Side-chain edits in a minibinder against a bacterial NUDIX domain-containing protein

The target is a bacterial NUDIX domain-containing protein with the sequence: MPISPHIRALREHIGTRLLLLPSAAALVRDGDGRLLLVRHAELGVWGLPGGAIEPDEQPEEAAVRETEEESGLQVEIVRLLGVFGGPEYRITYRNGDKTAYVPIVYEARVVGGAPRPDGLETSEVAWHAPSTVATLPLTPLSRAVLDQVL

The starting minibinder has the sequence: MAEESEFDELIQAVVEKDAPVQIYEHSPKGGEQVLLLQFEANYPAEKAKEIVKELEEENPDYEVVKEKLTKYQGEKEELTVFEASFRKKEKN

This is the structural model for those sequences.
């Protein structure tokens, strides 16, 4: 999804300076224990569905919203897996924007929808076996989260 | 602006290359912190290595400590991803 209006407005004032942002992500499993991943359109690598939490949004709402937006799947939260942060969650984007994420990670299950990339930020949606995830080219942020929660 | 990371100088240099890369700070298993460059999938590894070499030569306070090429067979195409990690040299 495009950068939110809230974050865009902040960037207009601070430029590329480091932003500390809460984010939410979902670990979604199917009945065979496979994980739902989305392929990022720009980078071409895979990651967990997730993104920045919007103002006035609960973290669980953000995880559900981002999963549906990026993958087409409607999910419900099963449980909180953890809240993470620190240097392994710090990224500088190609344009120089610096962000340190505090991901709030939930386990979730599918309750509806059908797999469909959003066509903007995600180009592919697929279920991956855990053994495949170990060798899959992931964003380092998603790798860091999976190392903590699997 | 004041530096927020020991890698700020190198990060700026990478951004100025305008390469198709994302930049991550990373501490492998609580060890020495590195700057990880992950190039876009299927960016040619030879071009990525050239950029990494230029960065190392132009930024002598830093050195490459790891390069990795990962291959994955996607549904429609093979995907390759080149990564390189830098550390900041100790003063001598």
């Amino acid at each position: 999804m495009p950068i939110s209006p809230h974050i865009r407005a902040l960037r207009e004032h601070i430029g590329t300076r480091l932003l500390l942002l809460p984010s939410a992500a979902a670990l979604v499993r199917d009945g065979d224990g496979r994980l739902l991943l989305v392929r990022h359109a720009e980078l071409g690598v895979w990651g967990l569905p997730g993104g920045a939490i919007e103002p006035d949004e609960q973290p669980e709402e953000a995880a559900v919203r981002e999963t549906e937006e990026e993958s087409g799947l409607q999910v419900e939260i099963v449980r909180l897996l953890g809240v993470f942060g620190g240097p392994e969650y710090r990224i500088t984007y190609r344009n120089g924007d610096k962000t340190a994420y505090v991901p709030i990670v939930y386990e979730a299950r599918v309750v509806g929808g059908a797999p469909r990339p959003d066509g903007l930020e995600t180009s592919e949606v697929a279920w991956h076996a855990p053994s495949t995830v170990a060798t899959l080219p992931l964003t380092p942020l998603s790798r860091a989260v999976l190392d903590q929660v699997l | 602006m004041a530096e927020e990371s020991e890698f700020d100088e190198l990060i700026q240099a990478v951004v100025e290359k305008d390469a198709p890369v994302q930049i991550y700070e990373h501490s492998p298993k609580g060890g020495e912190q590195v700057l990880l460059l992950q190039f876009e999938a299927n960016y040619p590894a030879e071009k990525a290595k050239e950029i990494v070499k230029e960065l190392e030569e132009e930024n002598p306070d830093y050195e490459v400590v790891k390069e990795k090429l990962t291959k994955y067979q996607g549904e429609k195409e093979e995907l390759t991803v080149f990564e390189a990690s830098f550390r900041k040299k100790e003063k001598n």

All structures and outcomes here come from computation, and none is measured in an assay.

The first step changes binder isoleucine 11 to tyrosine, and predicted affinity turns out far lower. Ile11, in the first helix, rests against target Thr92, whereas the tyrosine variant cannot be placed reliably on the target. The larger ring may not fit this site. The starting design remains the template, the best design so far, on which each edit is made.

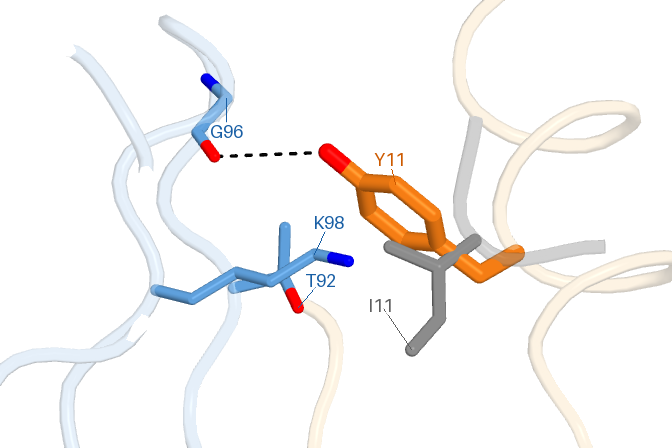
Isoleucine 11 to tyrosine near target Thr92, Gly96 and Lys98, with the old side chain gray, the new one orange and target residues blue. Dashes in these pictures mark polar contacts in a single prediction; the description keeps to bonds found in a majority of the models.

Changing glutamate 77 to glutamine together with valine 81 to leucine appears inconsequential for predicted binding. Loop position 77 makes no lasting target contact in either form. In the fourth strand, Leu81 keeps the valine's contact with target Pro137 and exchanges target Val45 for Gly44, which suggests some latitude in aliphatic size. Neither edit is kept.

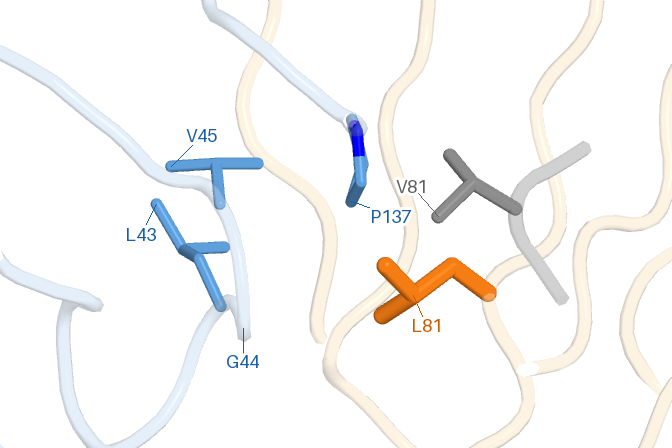
Valine 81 to leucine, with target Gly44, Val45 and Pro137.

For glutamate 4 to lysine with glutamine 22 to phenylalanine, the predicted outcome is a loss of affinity. Loop position 4 has no steady partner before or after. Gln22, in the first strand, lies against target Leu43, Ile91 and Tyr93, and phenylalanine gives up Ile91. Position 22 is thus the likelier cause, although the pairing leaves this unproven. The template stands.

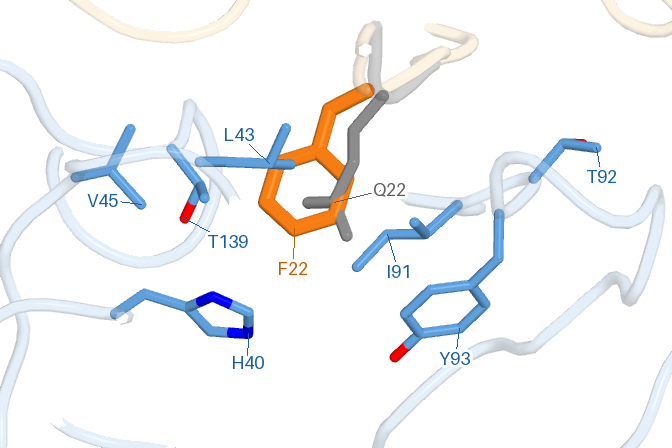
Glutamine 22 to phenylalanine, with target Leu43, Ile91 and Tyr93.

On changing isoleucine 23 to histidine, modelled binding suffers severely. Ile23, in the first strand, forms a backbone hydrogen bond with target Thr92 and also sits against that residue. With histidine, no dependable binding arrangement emerges, perhaps because a polar ring substitutes poorly for an aliphatic chain where the strands pair. Isoleucine stays.

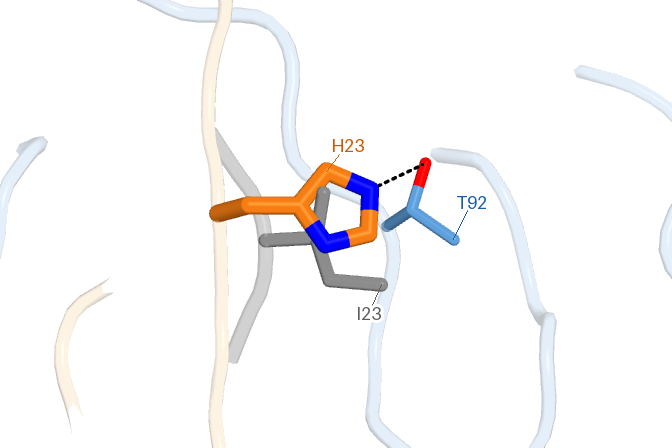
Isoleucine 23 to histidine, with target Thr92.

With glutamine 22 to tryptophan and tyrosine 24 to isoleucine, both in the first strand, the complex is predicted to weaken. Trp22 keeps the glutamine's partners and adds target Thr139 and Pro140, while Ile24 retains target Pro140 but loses Ile91. Binder Glu83 gains a salt bridge to target Arg143, but binder Glu25 loses its backbone bond to target Arg90. The added contacts may not make up for disturbed strand pairing, and both edits are dropped.

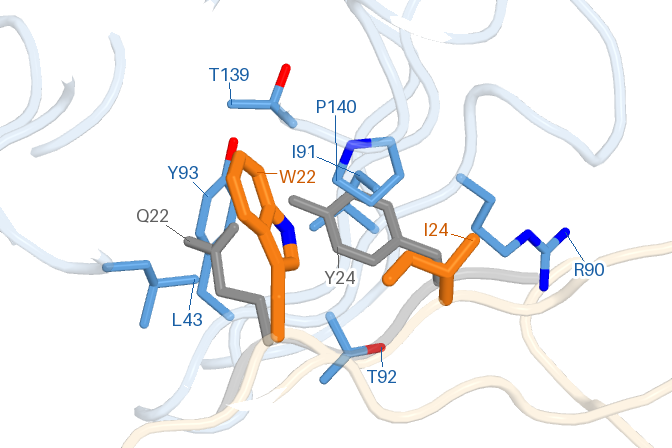
Glutamine 22 to tryptophan and tyrosine 24 to isoleucine, with target Leu43, Ile91, Tyr93 and Pro140.

Predicted affinity following leucine 36 to methionine turns out essentially unchanged. Leu36, in the second strand, leans on target Pro140, which methionine only grazes. Binder Gln22 also loses target Ile91, and binder Glu25 loses target Arg90, so the contacts do not explain the neutral result. The template keeps leucine.

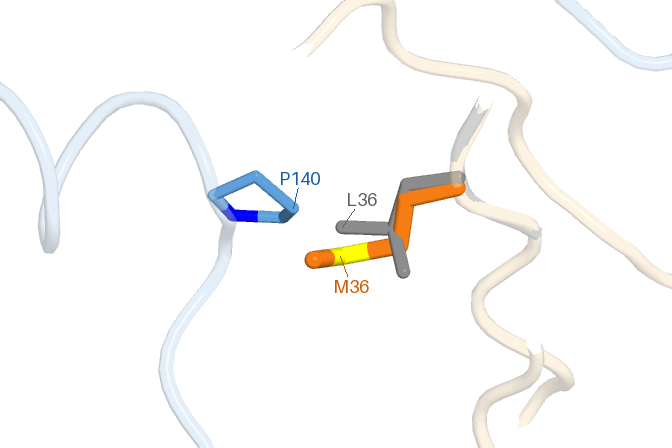
Leucine 36 to methionine, with target Pro140.

Glycine 74 to serine appears beneficial to predicted binding. The loop glycine has no stable target contact, and serine only brushes target Arg39 and Glu124. Such light contact explains little, although serine may restrain a flexible loop. This variant becomes the template.

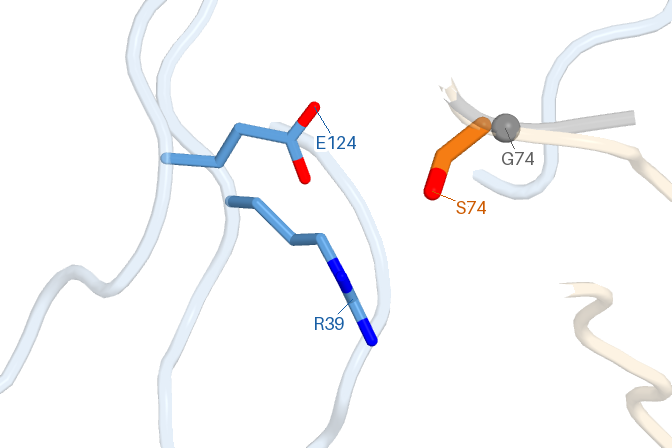
Glycine 74 to serine, with target Arg39 and Glu124.

For glutamate 40 to methionine with glutamate 77 to alanine, both in loops, the prediction is no appreciable change in affinity. Met40 removes a negative charge beside target Glu42 and adds contact with target Leu43, though binder Ala41 loses its backbone bond to that leucine. Ala77 forfeits the salt bridge that Glu77 makes to target Arg39 in this template. Gains and losses may cancel, and neither edit is retained.

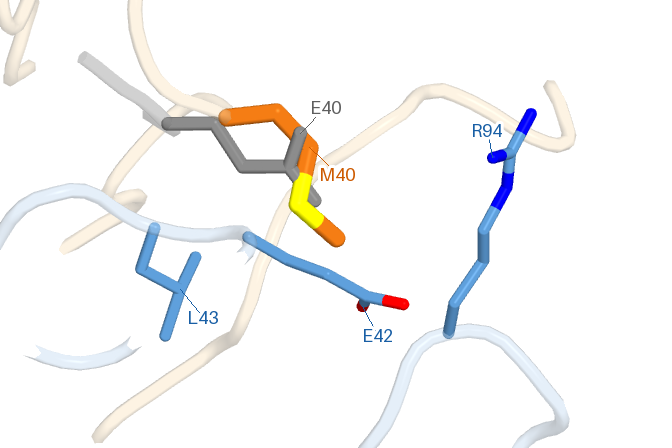
Glutamate 40 to methionine, with target Glu42, Leu43 and Arg94.

On changing serine 27 to lysine, computed binding improves. Both residues touch target Glu88 from the loop after the first strand, and with lysine, binder Gln33 gains a hydrogen bond to that glutamate's backbone. A positive charge plausibly suits the acidic neighbour, although no salt bridge is seen. Lys27 joins the template.

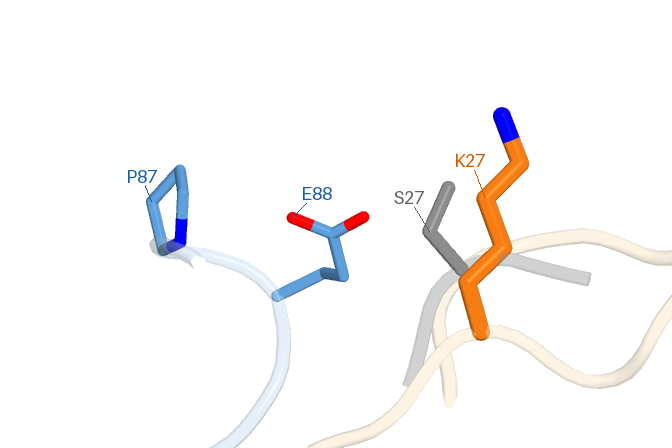
Serine 27 to lysine, with target Pro87 and Glu88.

Owing to the edit of histidine 26 to arginine, the modelled complex weakens. His26, at the end of the first strand, pairs its backbone with target Glu88 and nestles against target Tyr89 and Pro140. Arginine only skims Glu88 and Pro140, and binder Lys27 and Gln33 lose their hold on Glu88. Despite new contacts elsewhere, the compact ring seems to fit better than a long charged chain, and histidine stays.

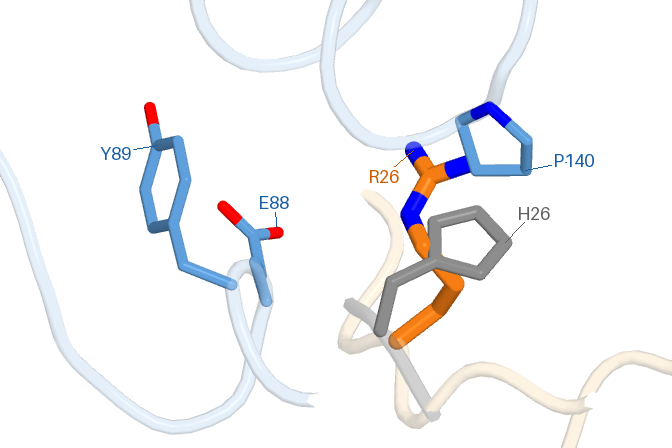
Histidine 26 to arginine, with target Glu88, Tyr89 and Pro140.

Predicted affinity following tyrosine 24 to isoleucine, now made alone, turns out far lower. Tyr24 spans target Ile91 and Pro140, whereas isoleucine reaches only the proline. Binder Val15 also loses target Gly96, and binder Gln22 loses target Tyr93, suggesting that the broad aromatic ring helps seat the surrounding interface. The edit is discarded.

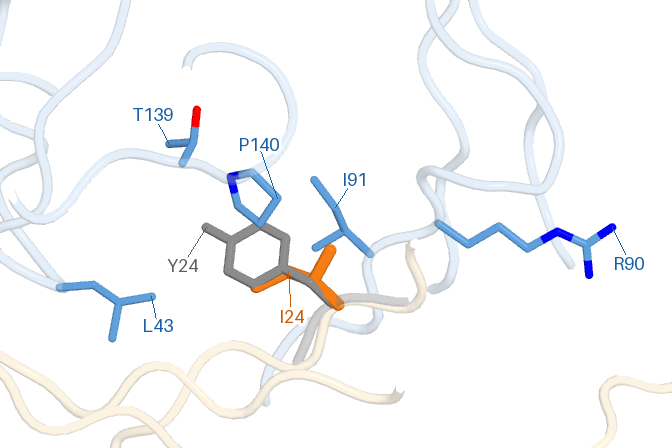
Tyrosine 24 to isoleucine, with target Ile91, Thr139 and Pro140.

Lysine 27 to methionine appears detrimental to modelled binding. Methionine scarcely reaches target Glu88, and the hydrogen bonds from binder His26 and Gln33 to that residue's backbone disappear. Since both serine and the similarly long methionine fare worse than lysine, charge probably matters more than length. Lys27 is retained.

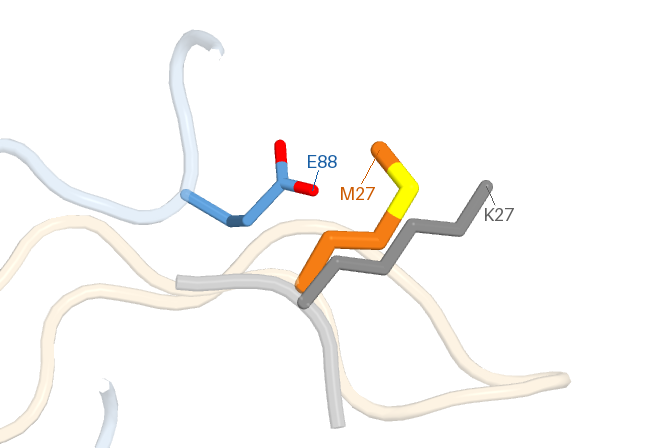
Lysine 27 to methionine, with target Glu88.

For histidine 26 to serine, the predicted outcome is reduced affinity. Serine keeps only a faint contact with target Glu88, giving up the backbone bond and the contacts with target Tyr89 and Pro140. As with arginine, binder Lys27 and Gln33 disengage from Glu88, which supports a role for the ring in holding this end of the strand. The template is unchanged.

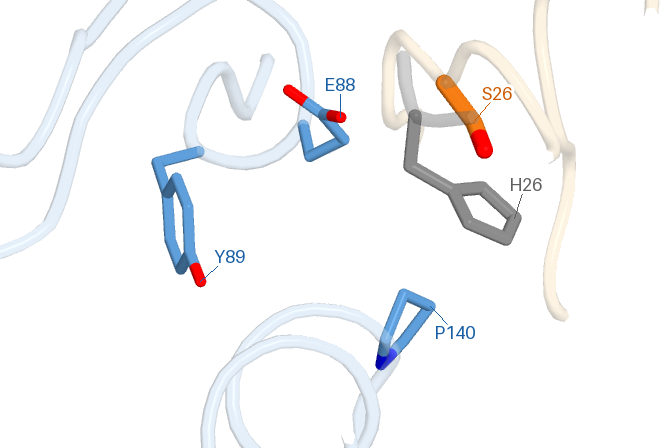
Histidine 26 to serine, with target Glu88, Tyr89 and Pro140.

On changing glutamate 40 to glutamine, predicted binding suffers. Locally the exchange looks favorable, since glutamine removes the like charge near target Glu42, bonds to its backbone and touches target Leu43. Farther away, binder Gln22 loses target Ile91, and binder His26 loses target Tyr89 and the backbone bond to Glu88. These losses may outweigh the local gain, and Glu40 stays.

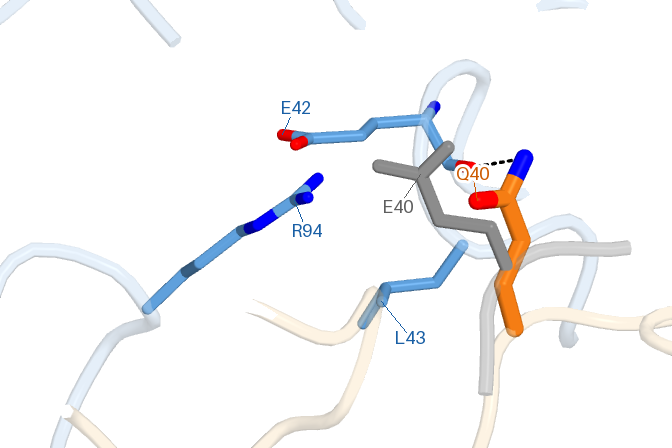
Glutamate 40 to glutamine, with target Glu42, Leu43 and Arg94.

With phenylalanine 39 to valine and leucine 79 to valine, the complex is predicted to strengthen. Position 39, in the second strand, has only marginal contact with target Leu43 in either form. In the fourth strand, Leu79 presses against target Arg39, while Val79 lightly meets Arg39 and Gly44. Binder Gln38 gains contact with target Val45, so smaller side chains may let the sheet settle, though neither edit can be credited alone. Both enter the template.

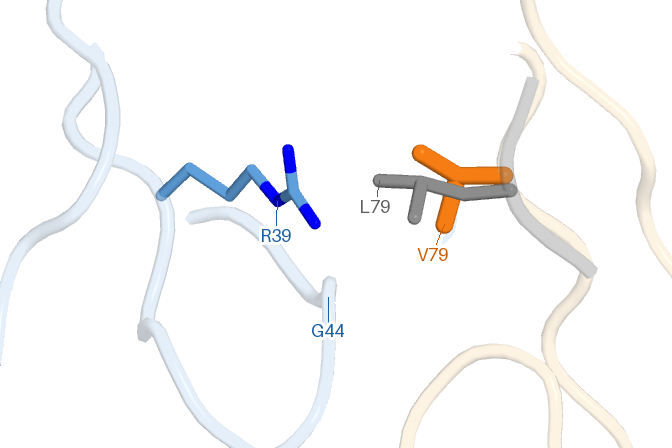
Leucine 79 to valine, with target Arg39 and Gly44.

Computed affinity following serine 74 to glycine turns out about the same. Both residues lie at the fringe of target Arg39 and Glu124. Binder Glu75 gains contact with Glu124, while binder Glu77 loses its salt bridge to Arg39. The earlier benefit of serine may therefore depend on the surrounding sequence. The template keeps Ser74.

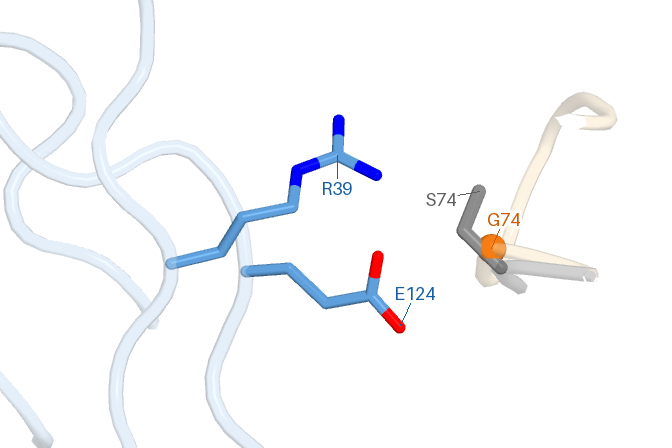
Serine 74 to glycine, with target Arg39 and Glu124.

Isoleucine 23 to leucine appears inconsequential for predicted binding. Leucine preserves both the backbone bond and the close contact with target Thr92. Given the result with histidine, the site seems to need aliphatic character more than a particular branching. Ile23 remains.

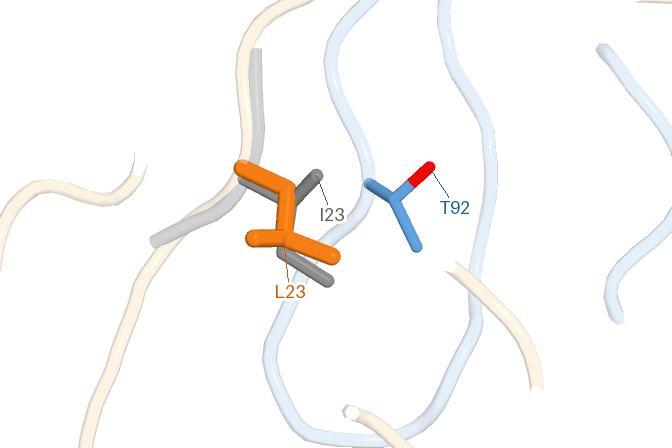
Isoleucine 23 to leucine, with target Thr92.

The best design overall carries serine 27 to lysine, phenylalanine 39 to valine, glycine 74 to serine and leucine 79 to valine. It is predicted to bind far better than the start, with a confidently modelled interface. Its sequence is: MAEESEFDELIQAVVEKDAPVQIYEHKPKGGEQVLLLQVEANYPAEKAKEIVKELEEENPDYEVVKEKLTKYQSEKEEVTVFEASFRKKEKN

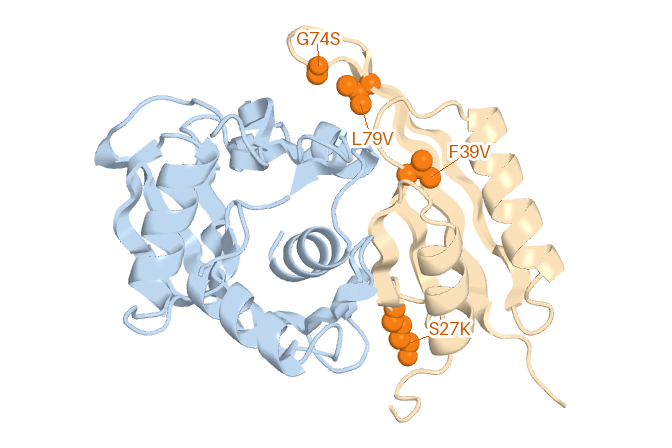
The whole final complex, with the target pale blue, the binder pale orange and the side chains that differ from the start as orange spheres.

Against this target, the predictions favor a binder whose first strand pairs with target Glu88, Arg90 and Thr92 through the backbones of binder positions 26, 25 and 23. Along that strand they favor glutamine at 22, isoleucine or leucine at 23, tyrosine at 24 to bridge target Ile91 and Pro140, and histidine at 26 against target Tyr89 and Pro140. Flanking it, they favor isoleucine at 11 beside target Thr92 and a positively charged lysine at 27 beside target Glu88. Valines at binder positions 39 and 79 help as a pair, serine at 74 helps in only one setting, and positions 36 and 81 appear to tolerate similar hydrophobic residues.

The predictions most strongly disfavor tyrosine at binder position 11, histidine at 23 and isoleucine at 24. They also disfavor arginine or serine at 26, the uncharged residues tried at 27 and possibly large aromatics at 22, which are tested only in pairs. Removing the like charge at 40 brings no predicted gain in either variant, and extra contacts elsewhere generally do not pay when the first strand loses its own.